# Fitting a minibinder to a Rap1a immunity protein domain

The starting design is a helical minibinder of 93 residues that lays its third and fourth helices against a Rap1a immunity protein domain-containing protein from Alphaproteobacteria. Every structure and effect here is predicted, and none comes from a binding measurement.

Target sequence: MRKSSLAQIAAITAIAFASSMPTYAASESVKTKEFLTYDYASQEYFIKLTINTATVIATQIRPDMAQCIASWYGDTPAETKKKDAEILATMKRLPETYPSAVLIAILQKHCGKFGK

Starting binder: MEEKIDELLDKLIDAGMNGKSKEEPIEEILEVAGLNNETLRPVFIMVLKDVLEFLIELGFSKEEIKEILKIVLEIMKDLQDTHEEEEEEEEEE

Modelled complex:
């Protein structure tokens, strides 16, 4: 008597349903390709908020990383607007990712990993 | 009021760790924290979902995640205050 067959049936059903609906699981984040269809103001707010959040996370782990992120992103509207455009251009090349994952990868490329 | 946010963050973190829907806890947190600006609300939802998943992936404890999310909510409040000041300046018509 094996109970695994019930789990296998539920998994098959979930897979088929998920493949037909890009936003089926409301718990999943918006994919980069969908995020790129949002208006620019929303994209800009997301980037700014996520970078500020990443800076806070870095402060809890590596204060030098927090300084690196702040210096890389910039301290004037002109600098941050330029960085926003670069980030969005990178996202265009990665449509099947999540926007935050792309942003975190960019920050880690420049400033080191968030690992504990 | 901070006790309410603490309870809601526990609920949100548990939902993320158990693979449950995060939408309901997030909506409650935004309402209680006063983060209800129409333009920013969808962005706040996306960030809370993504940050939670990222912190879980990094292996932070529930208590560490809660402390970080409290700071994130403060950042969101500052952004909302700044945005609303700009809206008021533009709505002179």
């Amino acid at each position: 008597m094996r109970k695994s067959s019930l789990a296998q049936i539920a998994a098959i059903t979930a897979i088929a349903f998920a493949s037909s609906m890009p936003t089926y699981a409301a718990s999943e984040s918006v994919k980069t390709k969908e995020f790129l269809t949002y208006d620019y103001a929303s994209q800009e707010y997301f980037i700014k908020l996520t970078i500020n959040t990443a800076t806070v996370i870095a402060t809890q782990i590596r204060p030098d990383m927090a300084q690196c992120i702040a210096s890389w992103y910039g301290d004037t509207p002109a600098e941050t607007k330029k960085k926003d455009a670069e980030i969005l251009a990178t996202m265009k090349r990665l449509p099947e990712t999540y926007p935050s994952a792309v942003l975190i990868a960019i920050l880690q490329k420049h400033c080191g990993k968030f690992g504990k | 009021m901070e006790e309410k946010i603490d309870e809601l963050l526990d609920k949100l973190i548990d939902a993320g760790m158990n693979g449950k829907s995060k939408e309901e806890p997030i909506e409650e947190i935004l309402e209680v924290a006063g983060l209800n600006n129409e333009t920013l609300r969808p962005v706040f939802i996306m960030v809370l979902k993504d940050v939670l998943e990222f912190l879980i992936e990094l292996g932070f404890s529930k208590e560490e995640i809660k402390e970080i999310l409290k700071i994130v909510l403060e950042i969101m409040k500052d952004l909302q205050d700044t945005h609303e000041e700009e809206e008021e300046e533009e709505e002179e018509e």

Binder helix 3 runs along a largely hydrophobic surface that includes target Phe46, Leu49, Thr53 and Ile57, while helix 4 follows target Tyr45, Leu49, Val56 and Gln60. Binder Asp50 hydrogen-bonds to target Ser29 and Ser100, and binder Glu64 forms a salt bridge with target Lys116.

All substitutions are in the binder. Each mutant is built on and compared with the reference, the best design up to that point.

## S21N + E86I

Problem: What follows from S21N in a loop and E86I in helix 4?

Solution: The modelled interface deteriorates, and the reference stays. Position 21 has no stable target contact in either form, and Ile86 loses the glutamate's faint touch on target Tyr45. Such small changes do not explain the result.

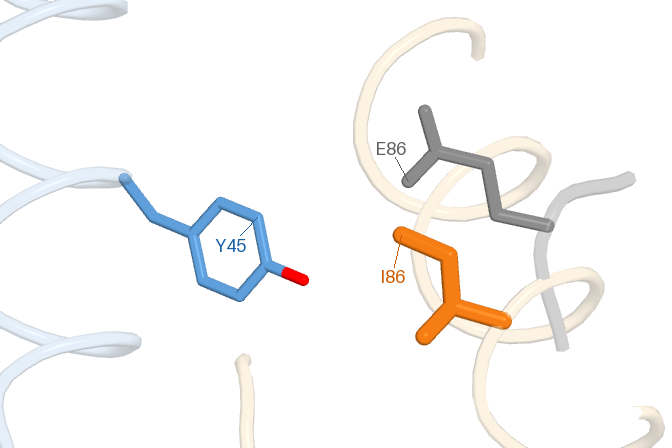
E86I near target Tyr45, with the old side chain gray, the new one orange and target residues blue. In every panel, a dashed line is a polar contact in that particular model; the description keeps to bonds found in a majority of the models.

## L58Y + V72A

Problem: How does the design respond to L58Y in helix 3 with V72A in helix 4?

Solution: The pair is expected to hurt and is dropped. Leu58 rests on target Phe114 and Val72 on target Thr53 in the reference, but the mutant cannot be placed reliably. Crowding by tyrosine or a gap left by alanine could be responsible.

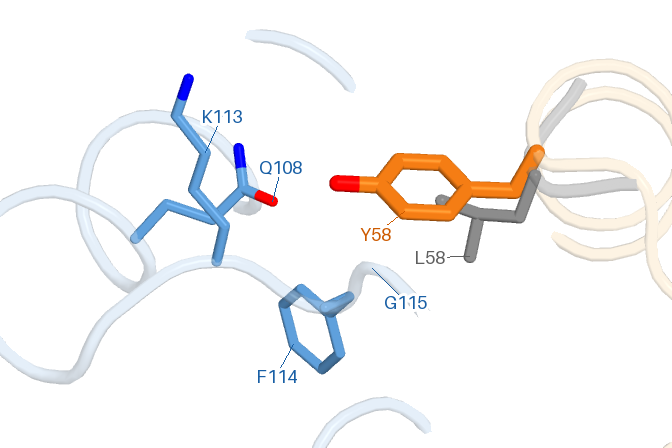
L58Y laid onto the earlier pose, near target Lys113, Phe114 and Gly115.

## V47I + E64A

Problem: What happens when helix 3 takes V47I and helix 4 takes E64A?

Solution: The combination is computed to be unfavorable and is not kept. Ile47 retains valine's contacts with target Phe46 and Leu49 and also reaches Thr50. Ala64 has no charge to pair with target Lys116, and binder Phe60 loses that lysine too. Either substitution could carry the cost.

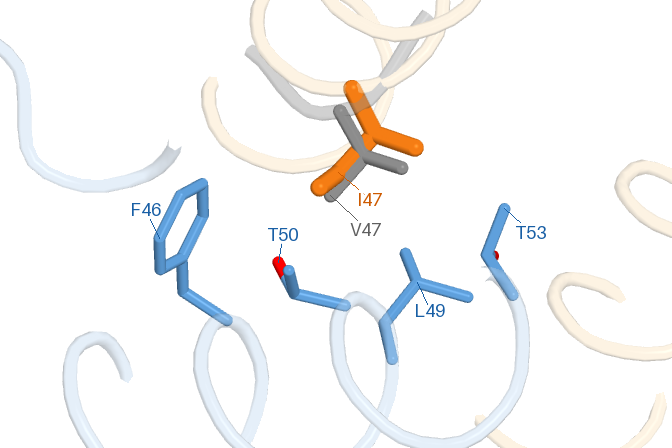
V47I among target Phe46, Leu49, Thr50 and Thr53.

## E64G

Problem: What does E64G, in helix 4, do alone?

Solution: It is predicted to be harmless, and the reference stands. The salt bridge to target Lys116 disappears, and binder Phe60 trades that lysine for target Gln60. The bridge seems dispensable, as charge pairs at a chain's end often are. This casts suspicion on V47I in the previous mutant, though alanine and glycine need not behave alike.

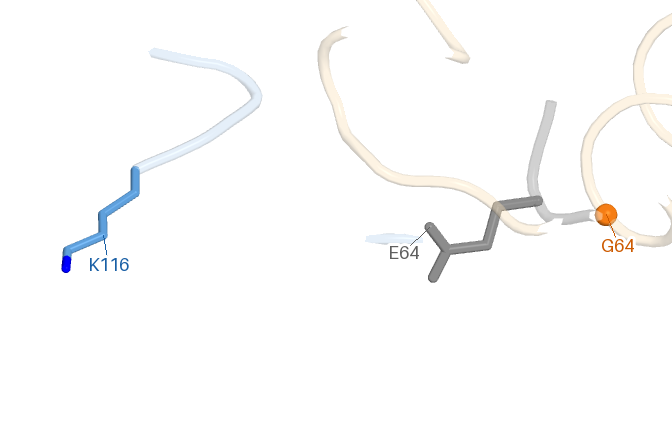
E64G near target Lys116.

## L55Y + F60W

Problem: What comes of L55Y in helix 3 and F60W in the following loop?

Solution: The modelled interface deteriorates sharply, so both are discarded. In the reference, Leu55 meets target Ile57, and Phe60 meets target Ile61 and Lys116. With both enlarged, no trustworthy pose emerges. There may be too little room for one or both new rings.

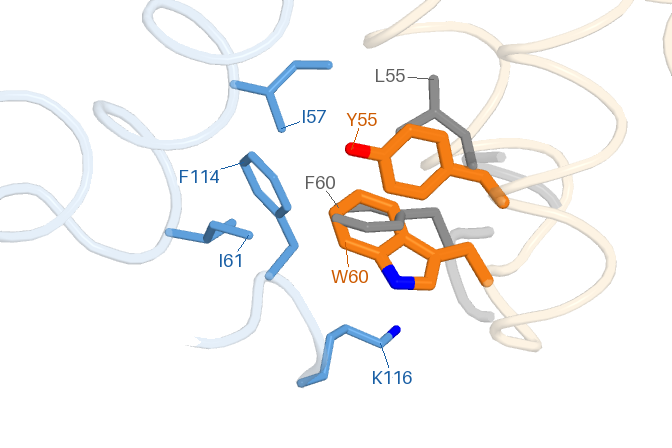
F60W and L55Y with target Ile57, Ile61, Phe114 and Lys116.

## K22E + L79S

Problem: How do K22E in helix 2 and L79S in helix 4 fare?

Solution: The computed outcome is about level, leaving the reference in place. Position 22 stays clear of the target. Small, polar Ser79 keeps target Tyr45 but loses Leu49. As the binder shifts, Tyr45 exchanges its hydrogen bond to binder His83 for one to the backbone of binder Met76, which may compensate.

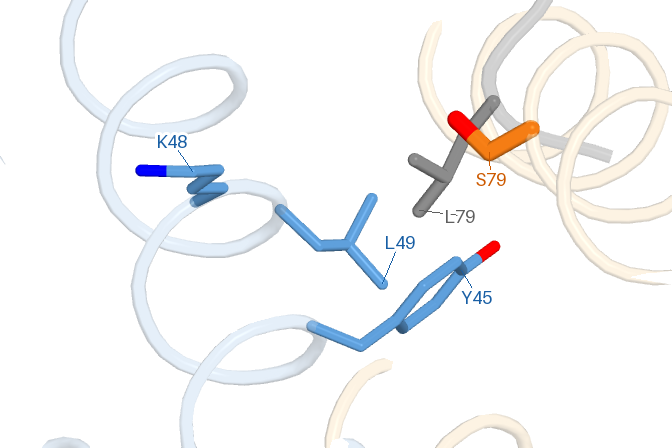
L79S beside target Tyr45, Lys48 and Leu49.

## I5V

Problem: What is the effect of I5V in helix 1?

Solution: It is expected neither to help nor to hurt, and is not adopted. Neither side chain engages the target. The pose moves, and binder Phe60 and Glu64 both release target Lys116, again suggesting that this lysine matters little.

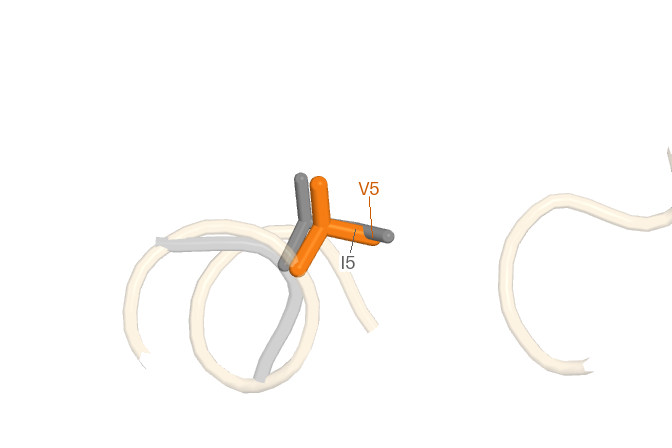
I5V with the old binder laid onto the new pose and no target residue close enough to draw.

## H83F

Problem: How does H83F in helix 4 affect the design?

Solution: The modelled interface improves, and this mutant becomes the reference. His83 both hydrogen-bonds to target Tyr45 and lies against it, whereas Phe83 only lies against it. The target Lys116 contacts also lapse. A nonpolar ring probably suits the tyrosine because it costs less to remove from water than histidine does.

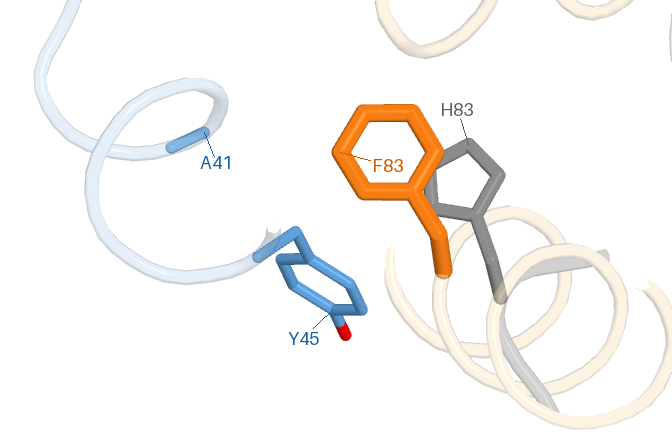
H83F next to target Ala41 and Tyr45.

## E23V + M76A

Problem: What results from E23V in helix 2 plus M76A in helix 4?

Solution: Together they are predicted to be harmless, and the reference is unchanged. Val23 gives up a marginal contact with target Ser27. Ala76 still touches target Leu49, and its backbone hydrogen-bonds to target Tyr45, while binder Glu86 loses its bond to that tyrosine. The contacts seem to be redistributed with little net effect.

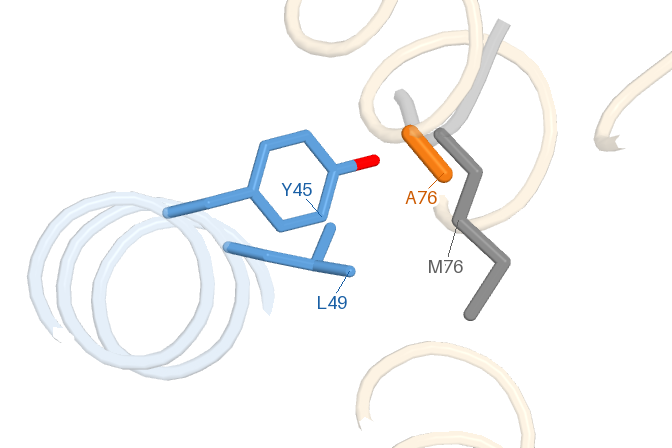
M76A beside target Tyr45 and Leu49.

## E27H + V47H

Problem: What do two histidines do, E27H in helix 2 and V47H in helix 3?

Solution: The pair is computed to be favorable, and both enter the reference. Position 27 remains out of contact. His47 leaves target Phe46, keeps Leu49, reaches Thr50 and Thr53, and hydrogen-bonds to Thr53. Elsewhere, binder Glu57 meets target Thr23 and binder Leu79 meets target Lys48. A polar ring can answer threonine hydroxyls as valine and isoleucine cannot, a plausible explanation, although V47H is not tested alone.

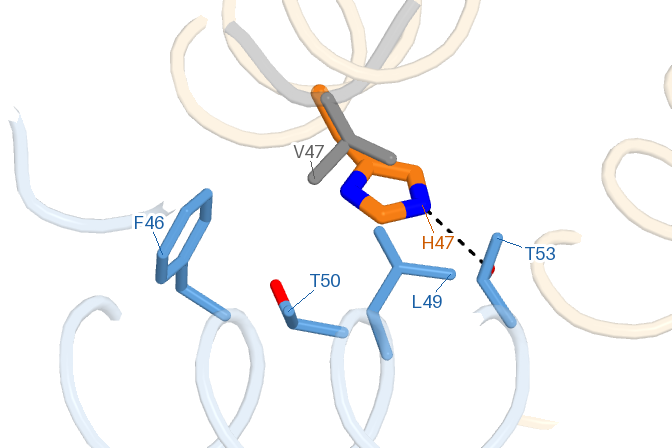
V47H among target Phe46, Leu49, Thr50 and Thr53.

## D50E + E90A

Problem: Where do D50E in helix 3 and E90A in helix 4 take the design?

Solution: They are expected to help, and both are carried forward. Glu50 preserves aspartate's hydrogen bonds to target Ser29 and Ser100, adds one to the Ser100 backbone, and lies against target Tyr24. Binder Met46 gains target Tyr38 and Pro99, and binder His47 bonds to target Thr50. Position 90 has no lasting contact, so glutamate's longer reach is the likelier, though unproven, cause.

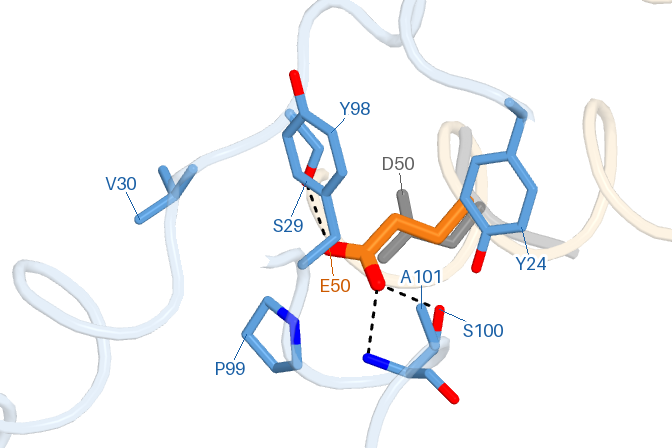
D50E with target Tyr24, Ser29, Pro99 and Ser100.

## P42Q + I71K

Problem: What about P42Q in helix 3 with I71K in helix 4?

Solution: This mutant is predicted to be helpful and takes over as the reference. Pro42 has no steady partner, but Gln42 rests on target Tyr38 and hydrogen-bonds to it. Lys71 keeps isoleucine's contact with target Val56, presumably through its hydrocarbon stem. Binder His47 loses its bond to target Thr50. The new Tyr38 contact may drive the gain, but the two substitutions cannot be separated.

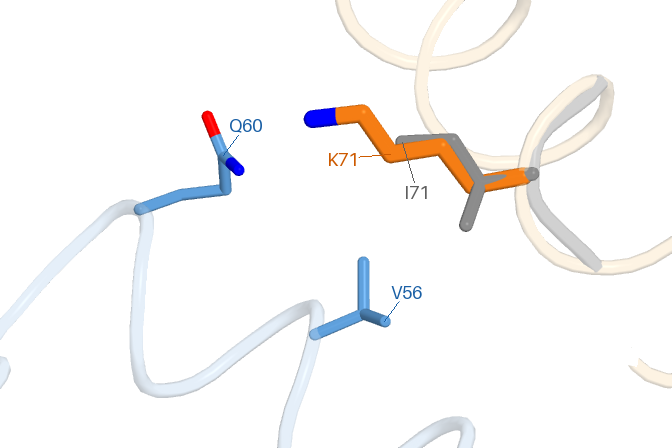
I71K near target Val56 and Gln60.

## T39K + V43L

Problem: How do T39K in a loop and V43L in helix 3 perform?

Solution: The modelled interface deteriorates, and neither is retained. Where Thr39 only grazes the target, Lys39 forms a salt bridge with target Asp39. Leu43 adds target Phe35 and Tyr38 to valine's Ser42 and Phe46. However, binder Gln42, Phe44 and Met46 lose packing on target Tyr38, Leu49 and Phe35, respectively. Leucine may win its contacts by displacing its neighbors.

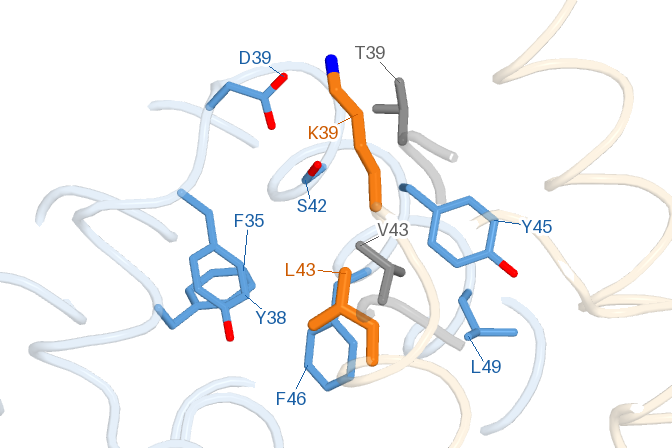
V43L and T39K with target Phe35, Tyr38, Asp39, Ser42 and Phe46.

## V43L

Problem: What does V43L do without T39K?

Solution: It is computed to be strongly unfavorable, so valine stays. The binder shifts, and Leu43 lands on target Leu49, away from Ser42 and Phe46. Binder Leu40, Gln42 and Phe44 all lose packing. This site appears sized for valine, and Lys39 may have softened the damage in the previous mutant.

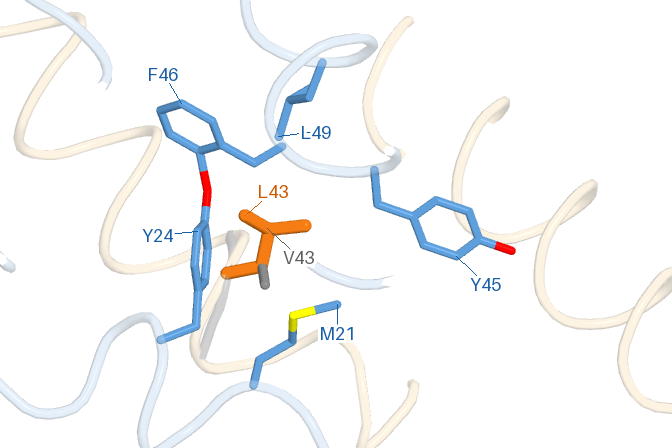
V43L with the old binder laid onto the new pose, near target Tyr45, Phe46 and Leu49.

## E23V

Problem: What does E23V in helix 2 do by itself in the present reference?

Solution: It is expected to hurt badly and is rejected. Glu23 sits near the like charge of target Glu28, which Val23 merely brushes, so one might anticipate relief. Yet binder Glu50 loses its hydrogen bond to target Ser29, binder Lys49 loses that serine too, and binder Met46 leaves target Tyr38. The local contacts do not explain why. The harmless result alongside M76A, in an earlier reference, suggests that context matters.

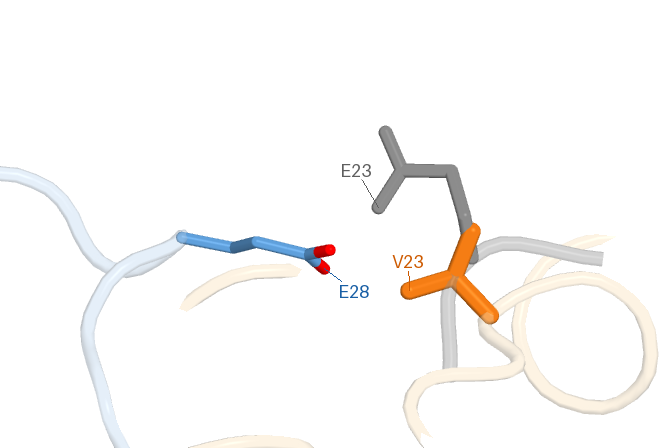
E23V near target Glu28.

## I68G

Problem: How does helix 4 respond to I68G?

Solution: The substitution is predicted to be very harmful and is set aside. Glycine loses isoleucine's contact with target Gln60. Binder Met46, Phe60 and Leu79 also lose contacts, while binder Ser21 and Lys22 gain polar links to target Glu28. Removing the side chain probably leaves a hollow, and glycine may also loosen the helix.

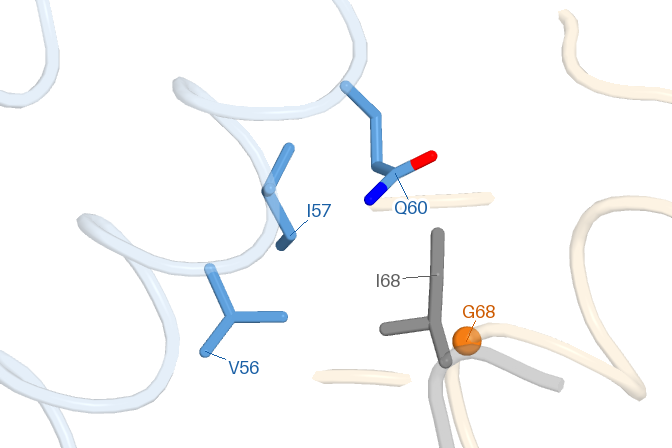
I68G beside target Val56, Ile57 and Gln60.

## V51T

Problem: What changes with V51T in helix 3?

Solution: The modelled interface is about as good as before, and the reference keeps valine. Val51 sits against target Thr53, which Thr51 scarcely reaches. Threonine's similar branched shape may explain why it is tolerated.

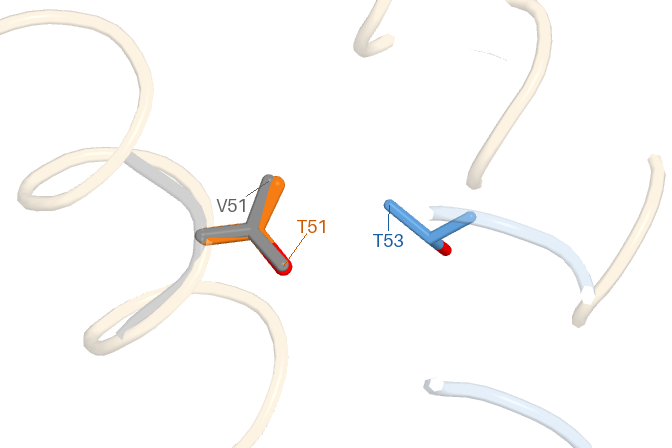
V51T next to target Thr53.

## E57I

Problem: What is the consequence of E57I in helix 3?

Solution: It is computed to be unfavorable, and glutamate remains. Glu57 lies against target Pro22 and hydrogen-bonds to both the side chain and backbone of target Thr23. Ile57 only skims Thr23 and cannot form those bonds, so this target loop seems to prefer a polar partner.

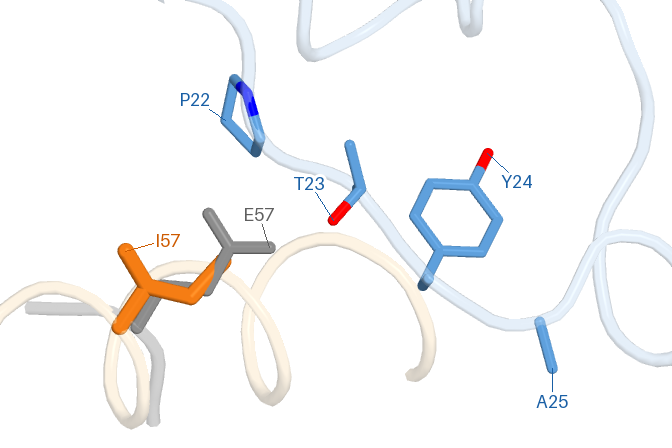
E57I along target Pro22, Thr23, Tyr24 and Ala25.

## F60L + T82M

Problem: What comes of F60L in a loop and T82M in helix 4?

Solution: The pair is predicted to be harmless but brings no gain, so the reference holds. Phe60 touches target Ile57, Gln60, Ile61 and Lys116, while Leu60 retains only a slight contact with Ile61. Met82 settles against target Tyr45, which threonine hardly meets. Gain and loss may cancel, or both may be small.

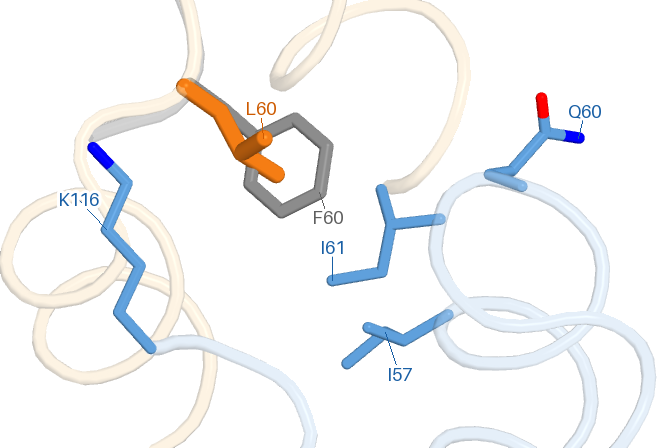
F60L with target Ile57, Gln60, Ile61 and Lys116.

## The resulting design

The best design overall carries E27H + P42Q + V47H + D50E + I71K + H83F + E90A. Its interface is confidently modelled and predicted to be far better than the starting one.

Final binder: MEEKIDELLDKLIDAGMNGKSKEEPIHEILEVAGLNNETLRQVFIMHLKEVLEFLIELGFSKEEIKEILKKVLEIMKDLQDTFEEEEEEAEEE

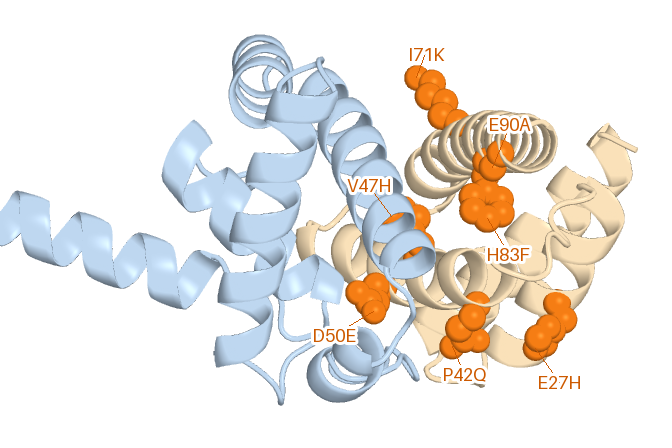
The whole final complex, with the target pale blue, the binder pale orange and side chains that differ from the start as orange spheres.

## What this target wants from a binder

The predictions favor a closely fitted hydrophobic center with polar side chains at particular sites. Binder Val43 supplies a compact fit against target Ser42 and Phe46, Ile68 supplies bulk against target Gln60, and Phe83 offers a nonpolar ring to target Tyr45. Binder Met46, Phe54 and Ile75 also pack in the model but are never varied.

For hydrogen bonds, the predictions favor binder Glu57 at target Thr23. With less certainty, since each arrives in a pair, they favor binder His47 at target Thr53, Glu50 at target Ser29 and Ser100, and Gln42 at target Tyr38. The salt bridge to target Lys116 appears optional.

They argue against leucine at binder position 43, glycine at 68, isoleucine at 57 and, in the final setting, valine at 23. The aromatic enlargements tried at 55, 58 and 60 are also suspect, though each is tested only with another substitution.